Designing a nanobody against lumazine synthase

The target was 6,7-dimethyl-8-ribityllumazine synthase: MEHFEKGVVTKAGLNGTGLRVLIVHTRWNLPVVEALVKGTVNTLQAHGVEATNIVIKDVPGAYELPFASQSLLQSAKVPFDACISIGVLIKGSTMHFEYIADATSQGLMRVGLDTRIPVIFGVLTCLTEDQAFERAGLGRGPSKGHNHGEDWAQAAIEMALLNRG

The starting nanobody, numbered sequentially like the target, was: QVQLQESGGGLVQAGGSLRLSCAASGSISSLNRVGWYRQAPGKQRELVAHSLFDVVNQYADSVKGRFTISRDNAKNTVYLQMNSLKPEDTAVYYCNAIKFKDGIGAYDYWGQGTQVTVSS

The two are predicted to dock like this:
């Protein structure tokens, strides 16, 4: 057995080589969304997913994530191994937040089940803007927080590998 | 409002190289997508290369391995290095940038184009 230092041994042994990953992201709360997308992409690449296998599409808001994710997964010429659907919802003064968060959460679950392709729920549902910034690693205080895009990338790889067997 | 100005086009022999530059009048670090398109006479404008979120570069199949997109955020400039040029690469090359805005739509910026001609 050859011993070599080729390839970074990643946490939990996840190897994303050869995986094709779809990212669909929203355009609300753009500084947070942009940081989440960057964290997601950087982490996918750190686990061996090649740039040519990462497809990034944008949609207006979170309500559009389930349809876009399903449509893009089903129409792909080369199949995707996982999808990461990224959005940021911050609670406002109306029931809009709750309706969109619920519809998006249930819709994305259904997409994964119907397509049999793992769909990672990358939608932040926050009560305050500060919470959203912190979850994107953009926190202002002594702690910058943690970029949850890193977790979503790892989950996508793990679920894609699980689905392959 | 961002203005884009291409430079570096010209006449080159097949097998040669050119580097195109696209100077932006504003910060390119805030742009979600920057890229290059080309249009040959009588054909539709087609994507050549783009840089997404400054973290991933993607290329048309026809130019993979020959062209490289890069950017210098400090100089607000996007580059397209074109190697192993073929007569089929002859076209007007356009710089493009997209800046998302909240919700619906995006700002879509285009340069005036620069001619690249590859002779046999």
């Amino acid at each position: 057995m050859e011993h070599f230092e080729k390839g970074v041994v990643t946490k939990a042994g996840l190897n994303g080589t050869g995986l094709r990953v779809l990212i669909v992201h929203t355009r609300w709360n753009l500084p947070v969304v942009e940081a989440l997308v960057k964290g997601t992409v950087n982490t996918l690449q750190a686990h061996g997913v090649e740039a040519t296998n990462i497809v990034i599409k944008d949609v207006p808001g979170a309500y559009e994530l389930p349809f876009a994710s399903q449509s893009l997964l089903q129409s792909a010429k080369v199949p995707f191994d996982a999808c990461i659907s990224i959005g940021v919802l911050i609670k406002g003064s109306t029931m809009h937040f709750e309706y969109i968060a619920d519809a998006t959460s249930q819709g994305l679950m259904r997409v994964g089940l119907d397509t049999r392709i793992p769909v990672i729920f990358g939608v932040l549902t926050c009560l305050t803007e500060d919470q959203a910034f912190e979850r994107a690693g953009l926190g202002r205080g002594p702690s910058k927080g943690h970029n949850h895009g890193e977790d979503w990338a790892q989950a996508a790889i793990e679920m894609a590998l699980l689905n392959r067997g | 409002q961002v203005q884009l100005q291409e430079s570096g086009g010209g006449l080159v022999q097949a097998g040669g190289s050119l580097r195109l530059s696209c100077a932006a009048s504003g910060s390119i670090s805030s742009l979600n997508r920057v890229g290059w398109y080309r249009q040959a006479p009588g054909k539709q404008r087609e994507l050549v290369a783009h840089s997404l979120f400054d973290v991933v570069n993607q290329y048309a199949d026809s130019v993979k391995g020959r062209f490289t997109i890069s950017r210098d955020n400090a100089k607000n400039t996007v580059y397209l290095q074109m190697n192993s040029l073929k007569p089929e690469d002859t076209a007007v090359y356009y710089c493009n940038a997209i800046k998302f805005k909240d919700g619906i739509g995006a700002y879509d910026y285009w340069g005036q184009g620069t001619q690249v001609t590859v002779s046999s």

All structures and binding effects here were computed rather than measured, and could be mistaken.

The first variant combined Gly103Asn and Ile104Leu in the binder's CDR3 loop. The backbone of Gly103 had hydrogen bonded to the target's Arg27, including its main chain, while Ile104 only grazed that residue. The predicted consequence was weaker binding, so the starting design remained the parent sequence. The variant could not be placed reliably on the target. Glycine allows close approaches and backbone angles that other residues resist, which may have mattered here, although either substitution could have been responsible.

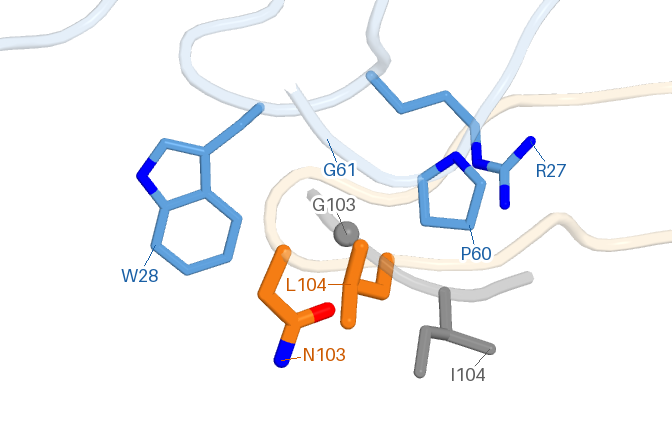
Gly103Asn and Ile104Leu near the target's Arg27, Trp28 and Pro60, with old side chains in gray, new ones in orange and target residues in blue. Here and below, any dashes link polar atoms that lie close in one sampled model; a bond that most other predictions lack is treated as absent in the text.

Next came Phe53Arg in CDR2 and Gly105Val in CDR3. Phe53 had rested against the target's His25 and Ile56, on strands, and Glu34, Val37 and Lys38, on a helix. The backbone of Gly105 had hydrogen bonded to the target's Arg27. With both substitutions in place, predicted binding was weaker than for the parent sequence, and no dependable complex emerged. A flexible, charged arginine may have been a poor replacement for a ring in that partly hydrophobic site, and valine may have crowded the loop.

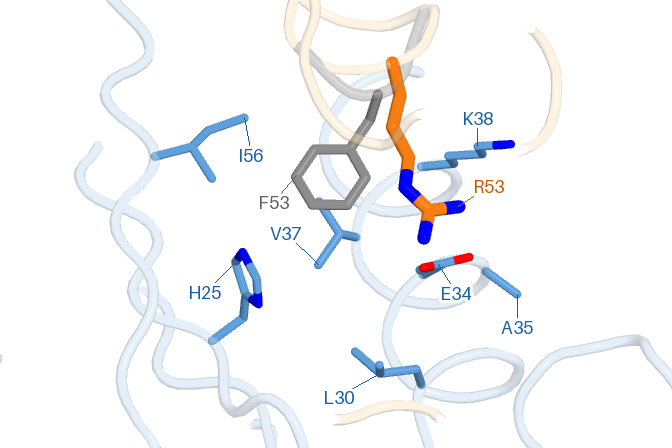
Phe53Arg laid onto the parent's pose, with the target's His25, Glu34, Val37, Lys38 and Ile56.

Phe53His changed the same ring, together with Arg33Glu in CDR1, where the arginine had only brushed the target's Ile56 and Asp58. When these were introduced, the modelled complex was weaker, and its geometry was uncertain. Histidine is smaller and more polar than phenylalanine, while glutamate would put a negative charge near the target's Asp58. Either could have contributed.

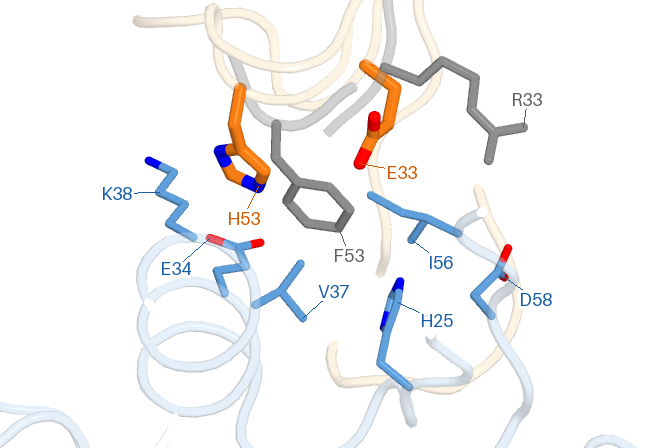
Phe53His and Arg33Glu laid onto the parent's pose, with the target's His25, Glu34, Val37, Ile56 and Asp58.

Another variant paired Asp102Trp with Gly105Arg. In the binder's CDR3, Asp102 had leaned on the target's Trp28, and Gly105 had made its backbone bond to Arg27. The pair was predicted to weaken binding and gave no trustworthy arrangement to inspect. Both side chains were much larger than before, and the added positive charge may have been unwelcome beside the target's Arg27.

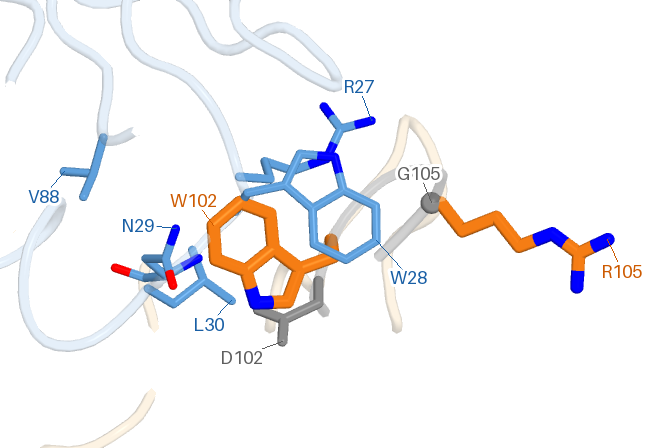
Asp102Trp and Gly105Arg laid onto the parent's pose, with the target's Arg27, Trp28, Asn29 and Leu30.

Phe100Asp and Gly103Ile also altered CDR3. Phe100 had lain against the target's His25, Arg27, Leu30 and Asp58, with Gly103 bonded to Arg27 nearby. Compared with the parent sequence, this variant was judged worse in predicted binding, and its position on the target was unresolved. Aspartate plausibly gave up hydrophobic contact while bringing a like charge toward Asp58, and isoleucine may have disturbed the glycine's backbone bonds.

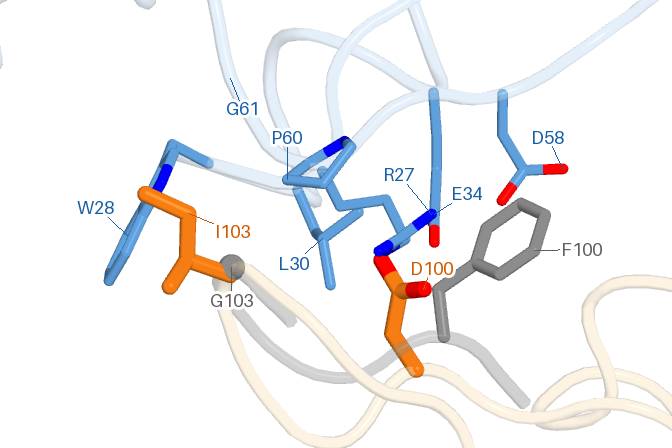
Phe100Asp and Gly103Ile laid onto the parent's pose, with the target's Arg27, Leu30 and Asp58.

Val56Leu was a single substitution in CDR2, where the binder's valine had touched only Val41 on the target's helix. In this variant, predicted recognition of the target was far better. Leucine kept Val41 and also reached the target's Ala51, Ile54 and Ile56. Elsewhere, the binder's Val55 gained contact with the target's Asn42, and its Asp102 with Leu30. The longer side chain probably filled a hydrophobic space between helix and strand that valine had left open. This variant became the parent sequence.

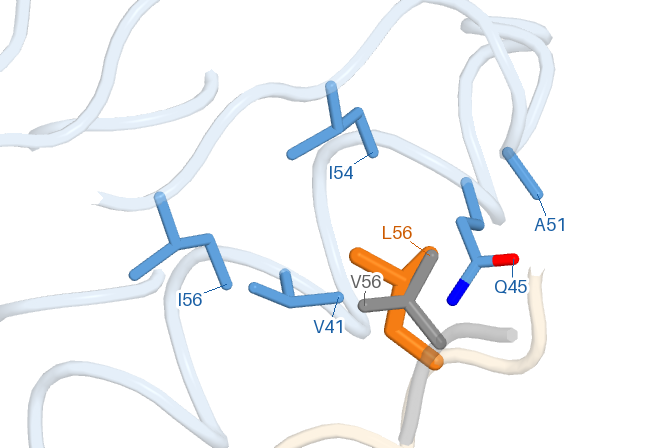
Val56Leu with the target's Val41, Ala51, Ile54 and Ile56.

Phe53Tyr and Phe100Leu then changed two of the binder's rings, the first lying among the target's His25, Glu34, Val37, Lys38 and Ile56, and the second against His25, Arg27, Leu30 and Asp58. The predicted consequence was stronger binding. Tyr53 kept the old ring's neighbours and added a hydrogen bond to His25, while Leu100 let go of His25 but held the rest. The binder's Leu52 lost contact with the target's Ile56, and its Asp102 with Leu30. The new hydrogen bond was a plausible source of the gain, but neither substitution was tested alone. Both joined Leu56 in the parent sequence.

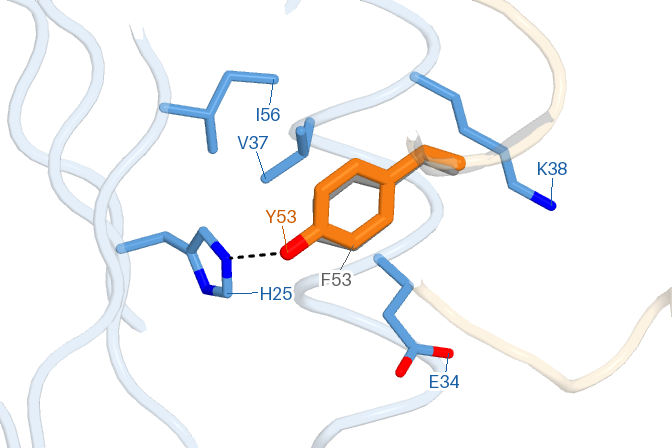
Phe53Tyr with the target's His25, Glu34, Val37, Lys38 and Ile56.

Leu56Thr was tried with Gly105Asp. The binder's Leu56 had nestled against the target's Val41, Ala51 and Ile54, while Gly105 by now only skimmed Arg27. With this pair in place, predicted binding was far weaker than for the parent sequence, and no reliable complex was found. Threonine is short like the original valine, and polar too, so it probably suited the hydrophobic patch poorly. Aspartate at 105 may have added to the loss.

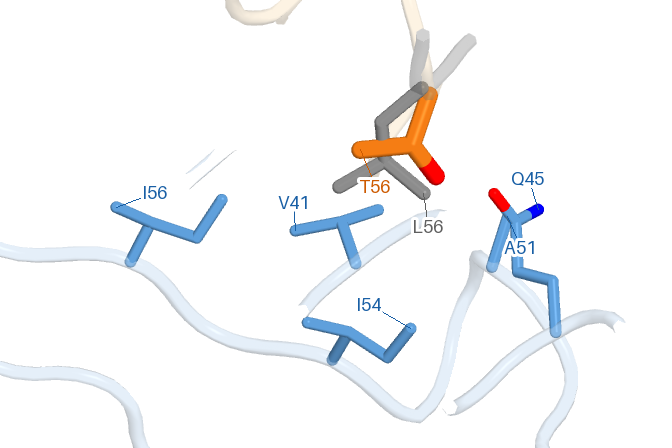
Leu56Thr with the target's Val41, Ala51, Ile54 and Ile56.

Val55Ile and Leu100Ile were both conservative substitutions. In CDR2, Val55 had touched the target's Lys38, Val41 and Asn42, with a backbone hydrogen bond to Gln45. In CDR3, Leu100 had touched Arg27, Leu30 and Asp58. When the isoleucines were introduced, the modelled complex was much weaker. Ile100 kept the same neighbours, but Ile55 lost Asn42 and the bond to Gln45, and Gly103 lost a hydrogen bond to Arg27. The binder's Asp102 gained a bond to the backbone of the target's Asn29 and contact with Leu30, evidently without compensating. Small changes in shape may have shifted both loops, though the two effects could not be separated.

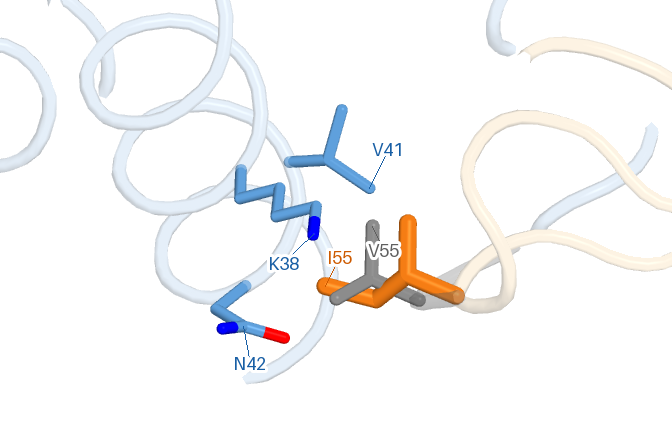
Val55Ile with the target's Lys38, Val41 and Asn42.

Asn32Pro in CDR1 came with Gly105Ala. Asn32 had hydrogen bonded to Glu34 on the target's helix, and Gly105 had been in marginal contact with Arg27. Together they were predicted to weaken binding greatly. Proline, which cannot donate a hydrogen bond, only grazed Glu34, while Ala105 stayed on the fringe of Arg27. The binder's Tyr53 also lost the target's Lys38, Leu100 lost Asp58, and Gly103 lost a bond to Arg27. The missing bond to Glu34 may have loosened the wider interface, although alanine could have contributed.

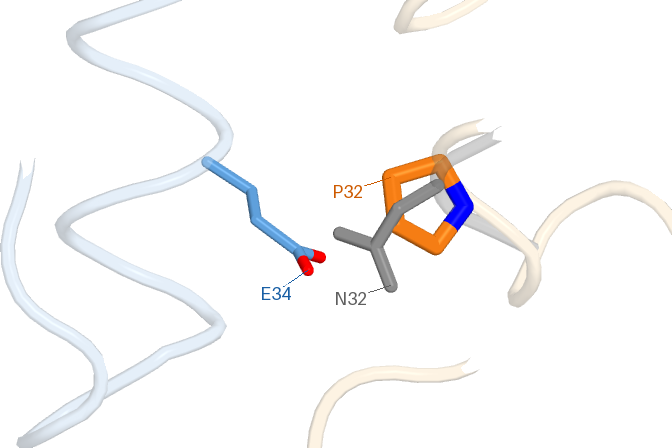
Asn32Pro with the target's Glu34.

Val55Glu and Leu100Arg put charges at two binder positions that had rested on the target, Val55 along the helix from Lys38 to Gln45 and Leu100 against Arg27, Leu30 and Asp58. Set against the parent sequence, this variant's predicted binding was judged far worse, with no credible placement on the target. Although Lys38 and Asp58 offered opposite charges, the hydrophobic contacts with Val41 and Leu30 may have mattered more.

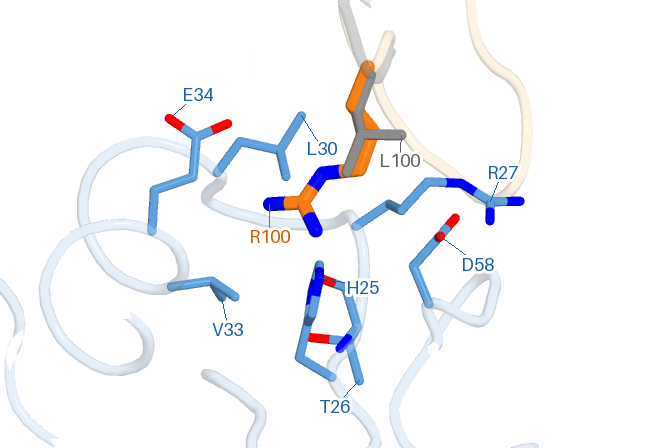
Leu100Arg laid onto the parent's pose, with the target's His25, Arg27, Leu30, Glu34 and Asp58.

Tyr53Asp was combined with Gly103Thr. The binder's tyrosine had spanned helix and strand and bonded to the target's His25, while the glycine's backbone had held Arg27. In this variant, predicted recognition was far poorer, and the complex could not be modelled with confidence. Aspartate would leave much of the ring's space empty and sit near the target's negative Glu34. Threonine may also have strained CDR3.

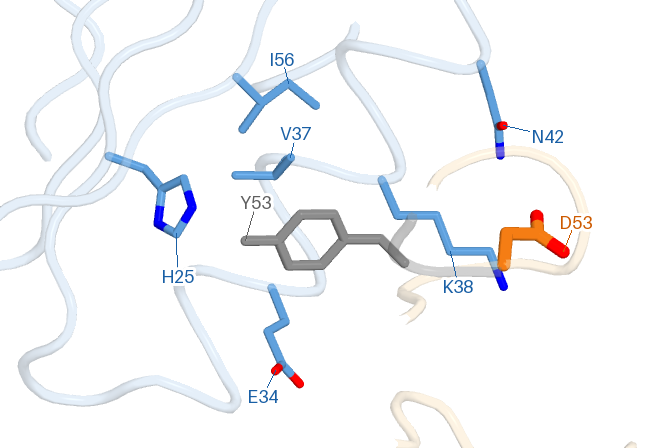
Tyr53Asp with the target's His25, Glu34, Val37, Lys38 and Ile56.

Ile98Arg and Asp102Gln both lay in the binder's CDR3. Ile98 had made no consistent contact with the target, and Asp102 had rested against Trp28. The predicted consequence was stronger binding. Arg98 formed a salt bridge with the target's Asp58, Gln102 stayed against Trp28, and the backbone of Gly105 regained its hydrogen bond to Arg27. Adding a charge pair from a previously idle position was a likely explanation, though removing the negative charge at 102 may also have helped. Both substitutions were carried into the parent sequence.

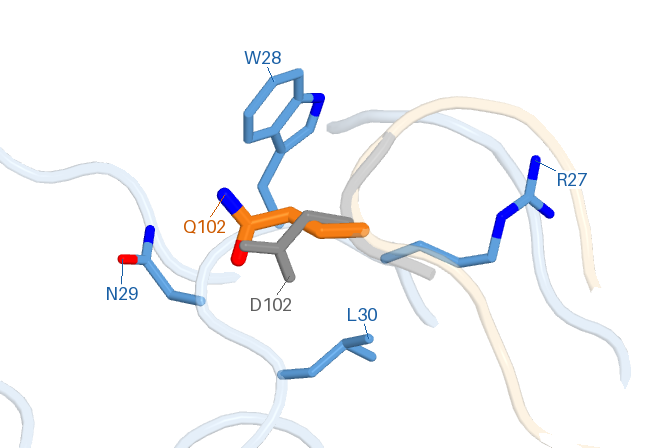
Asp102Gln with the target's Arg27, Trp28, Asn29 and Leu30.

Tyr53Ile, on its own, replaced the binder's ring that had bonded to the target's His25 and touched Glu34, Val37, Lys38 and Ile56. With it in place, predicted binding was far weaker than for the parent sequence. Isoleucine touched only the helix, at Val37, Lys38 and Val41. The binder's Asn32 lost its bond to Glu34, and Val55 lost Lys38 and Val41, while its Ser30 picked up contacts with Glu34 and Lys38. Hydrophobicity alone was apparently insufficient, and the ring's reach to the strands probably helped to seat the neighbouring residues.

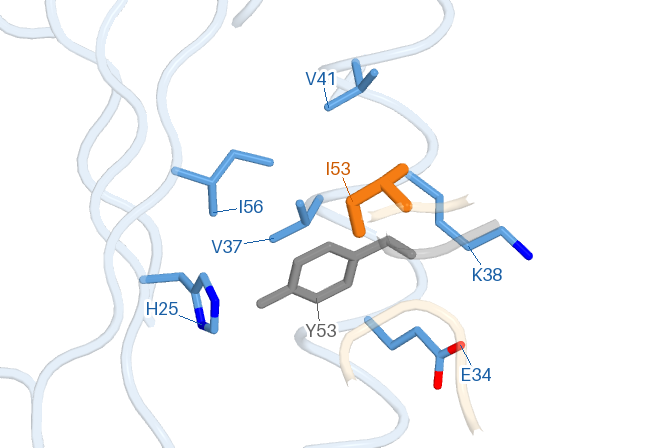
Tyr53Ile with the target's His25, Glu34, Val37, Lys38, Val41 and Ile56.

Ile104Thr changed a CDR3 residue that now lay against Pro60 in a target loop. When it was introduced, the modelled complex was about as tight as before. Threonine gave up Pro60 and only brushed the target's Arg27, suggesting that the isoleucine's contact had contributed little. The parent sequence was kept.

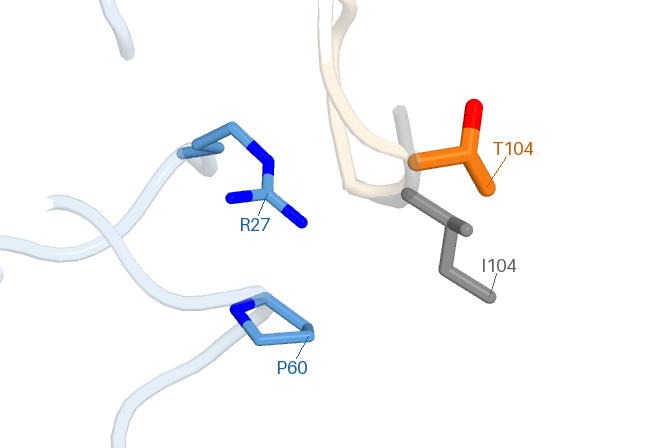
Ile104Thr with the target's Arg27 and Pro60.

The best design overall carried Phe53Tyr, Val56Leu, Ile98Arg, Phe100Leu and Asp102Gln. It had a confidently modelled interface and was predicted to bind far better than the start.

Its sequence was: QVQLQESGGGLVQAGGSLRLSCAASGSISSLNRVGWYRQAPGKQRELVAHSLYDVLNQYADSVKGRFTISRDNAKNTVYLQMNSLKPEDTAVYYCNARKLKQGIGAYDYWGQGTQVTVSS

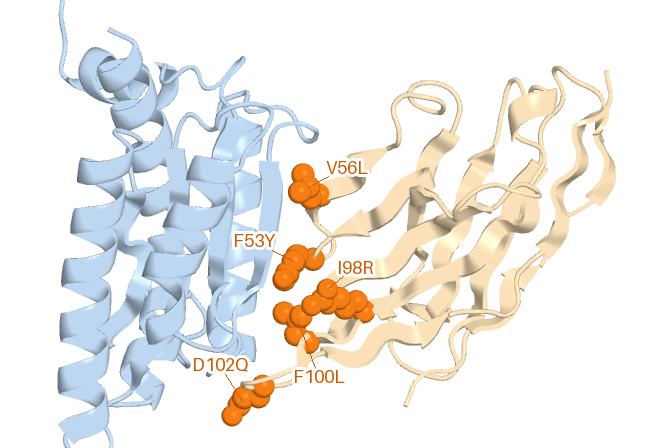
The final complex, with the target in pale blue, the binder in pale orange and side chains that differ from the start as orange spheres.

The predictions favored a binder whose CDR2 fitted between the target's helix and strands. The clearest preferences were for leucine at binder position 56, reaching the target's Val41, Ala51 and Ile54, and a large ring at 53, with tyrosine able to bond to His25. They also favored keeping the binder's compact Val55 against the helix and its Asn32 bonded to the target's Glu34. The binder's Gln58 held the backbone of the target's Ala51 and Ile54, but was never varied.

In CDR3, the favored combination was arginine at 98 for the target's Asp58, leucine at 100 against Leu30, glutamine at 102 against Trp28, and glycines at 103 and 105 offering their backbones to Arg27. Position 104 tolerated threonine. The predictions argued against losing the ring at 53, adding charge at 53, 55 or 100, putting a short polar residue at 56 or proline at 32, and giving either glycine a side chain. Apart from the loss of the ring, these cautions rested on paired substitutions and were less certain.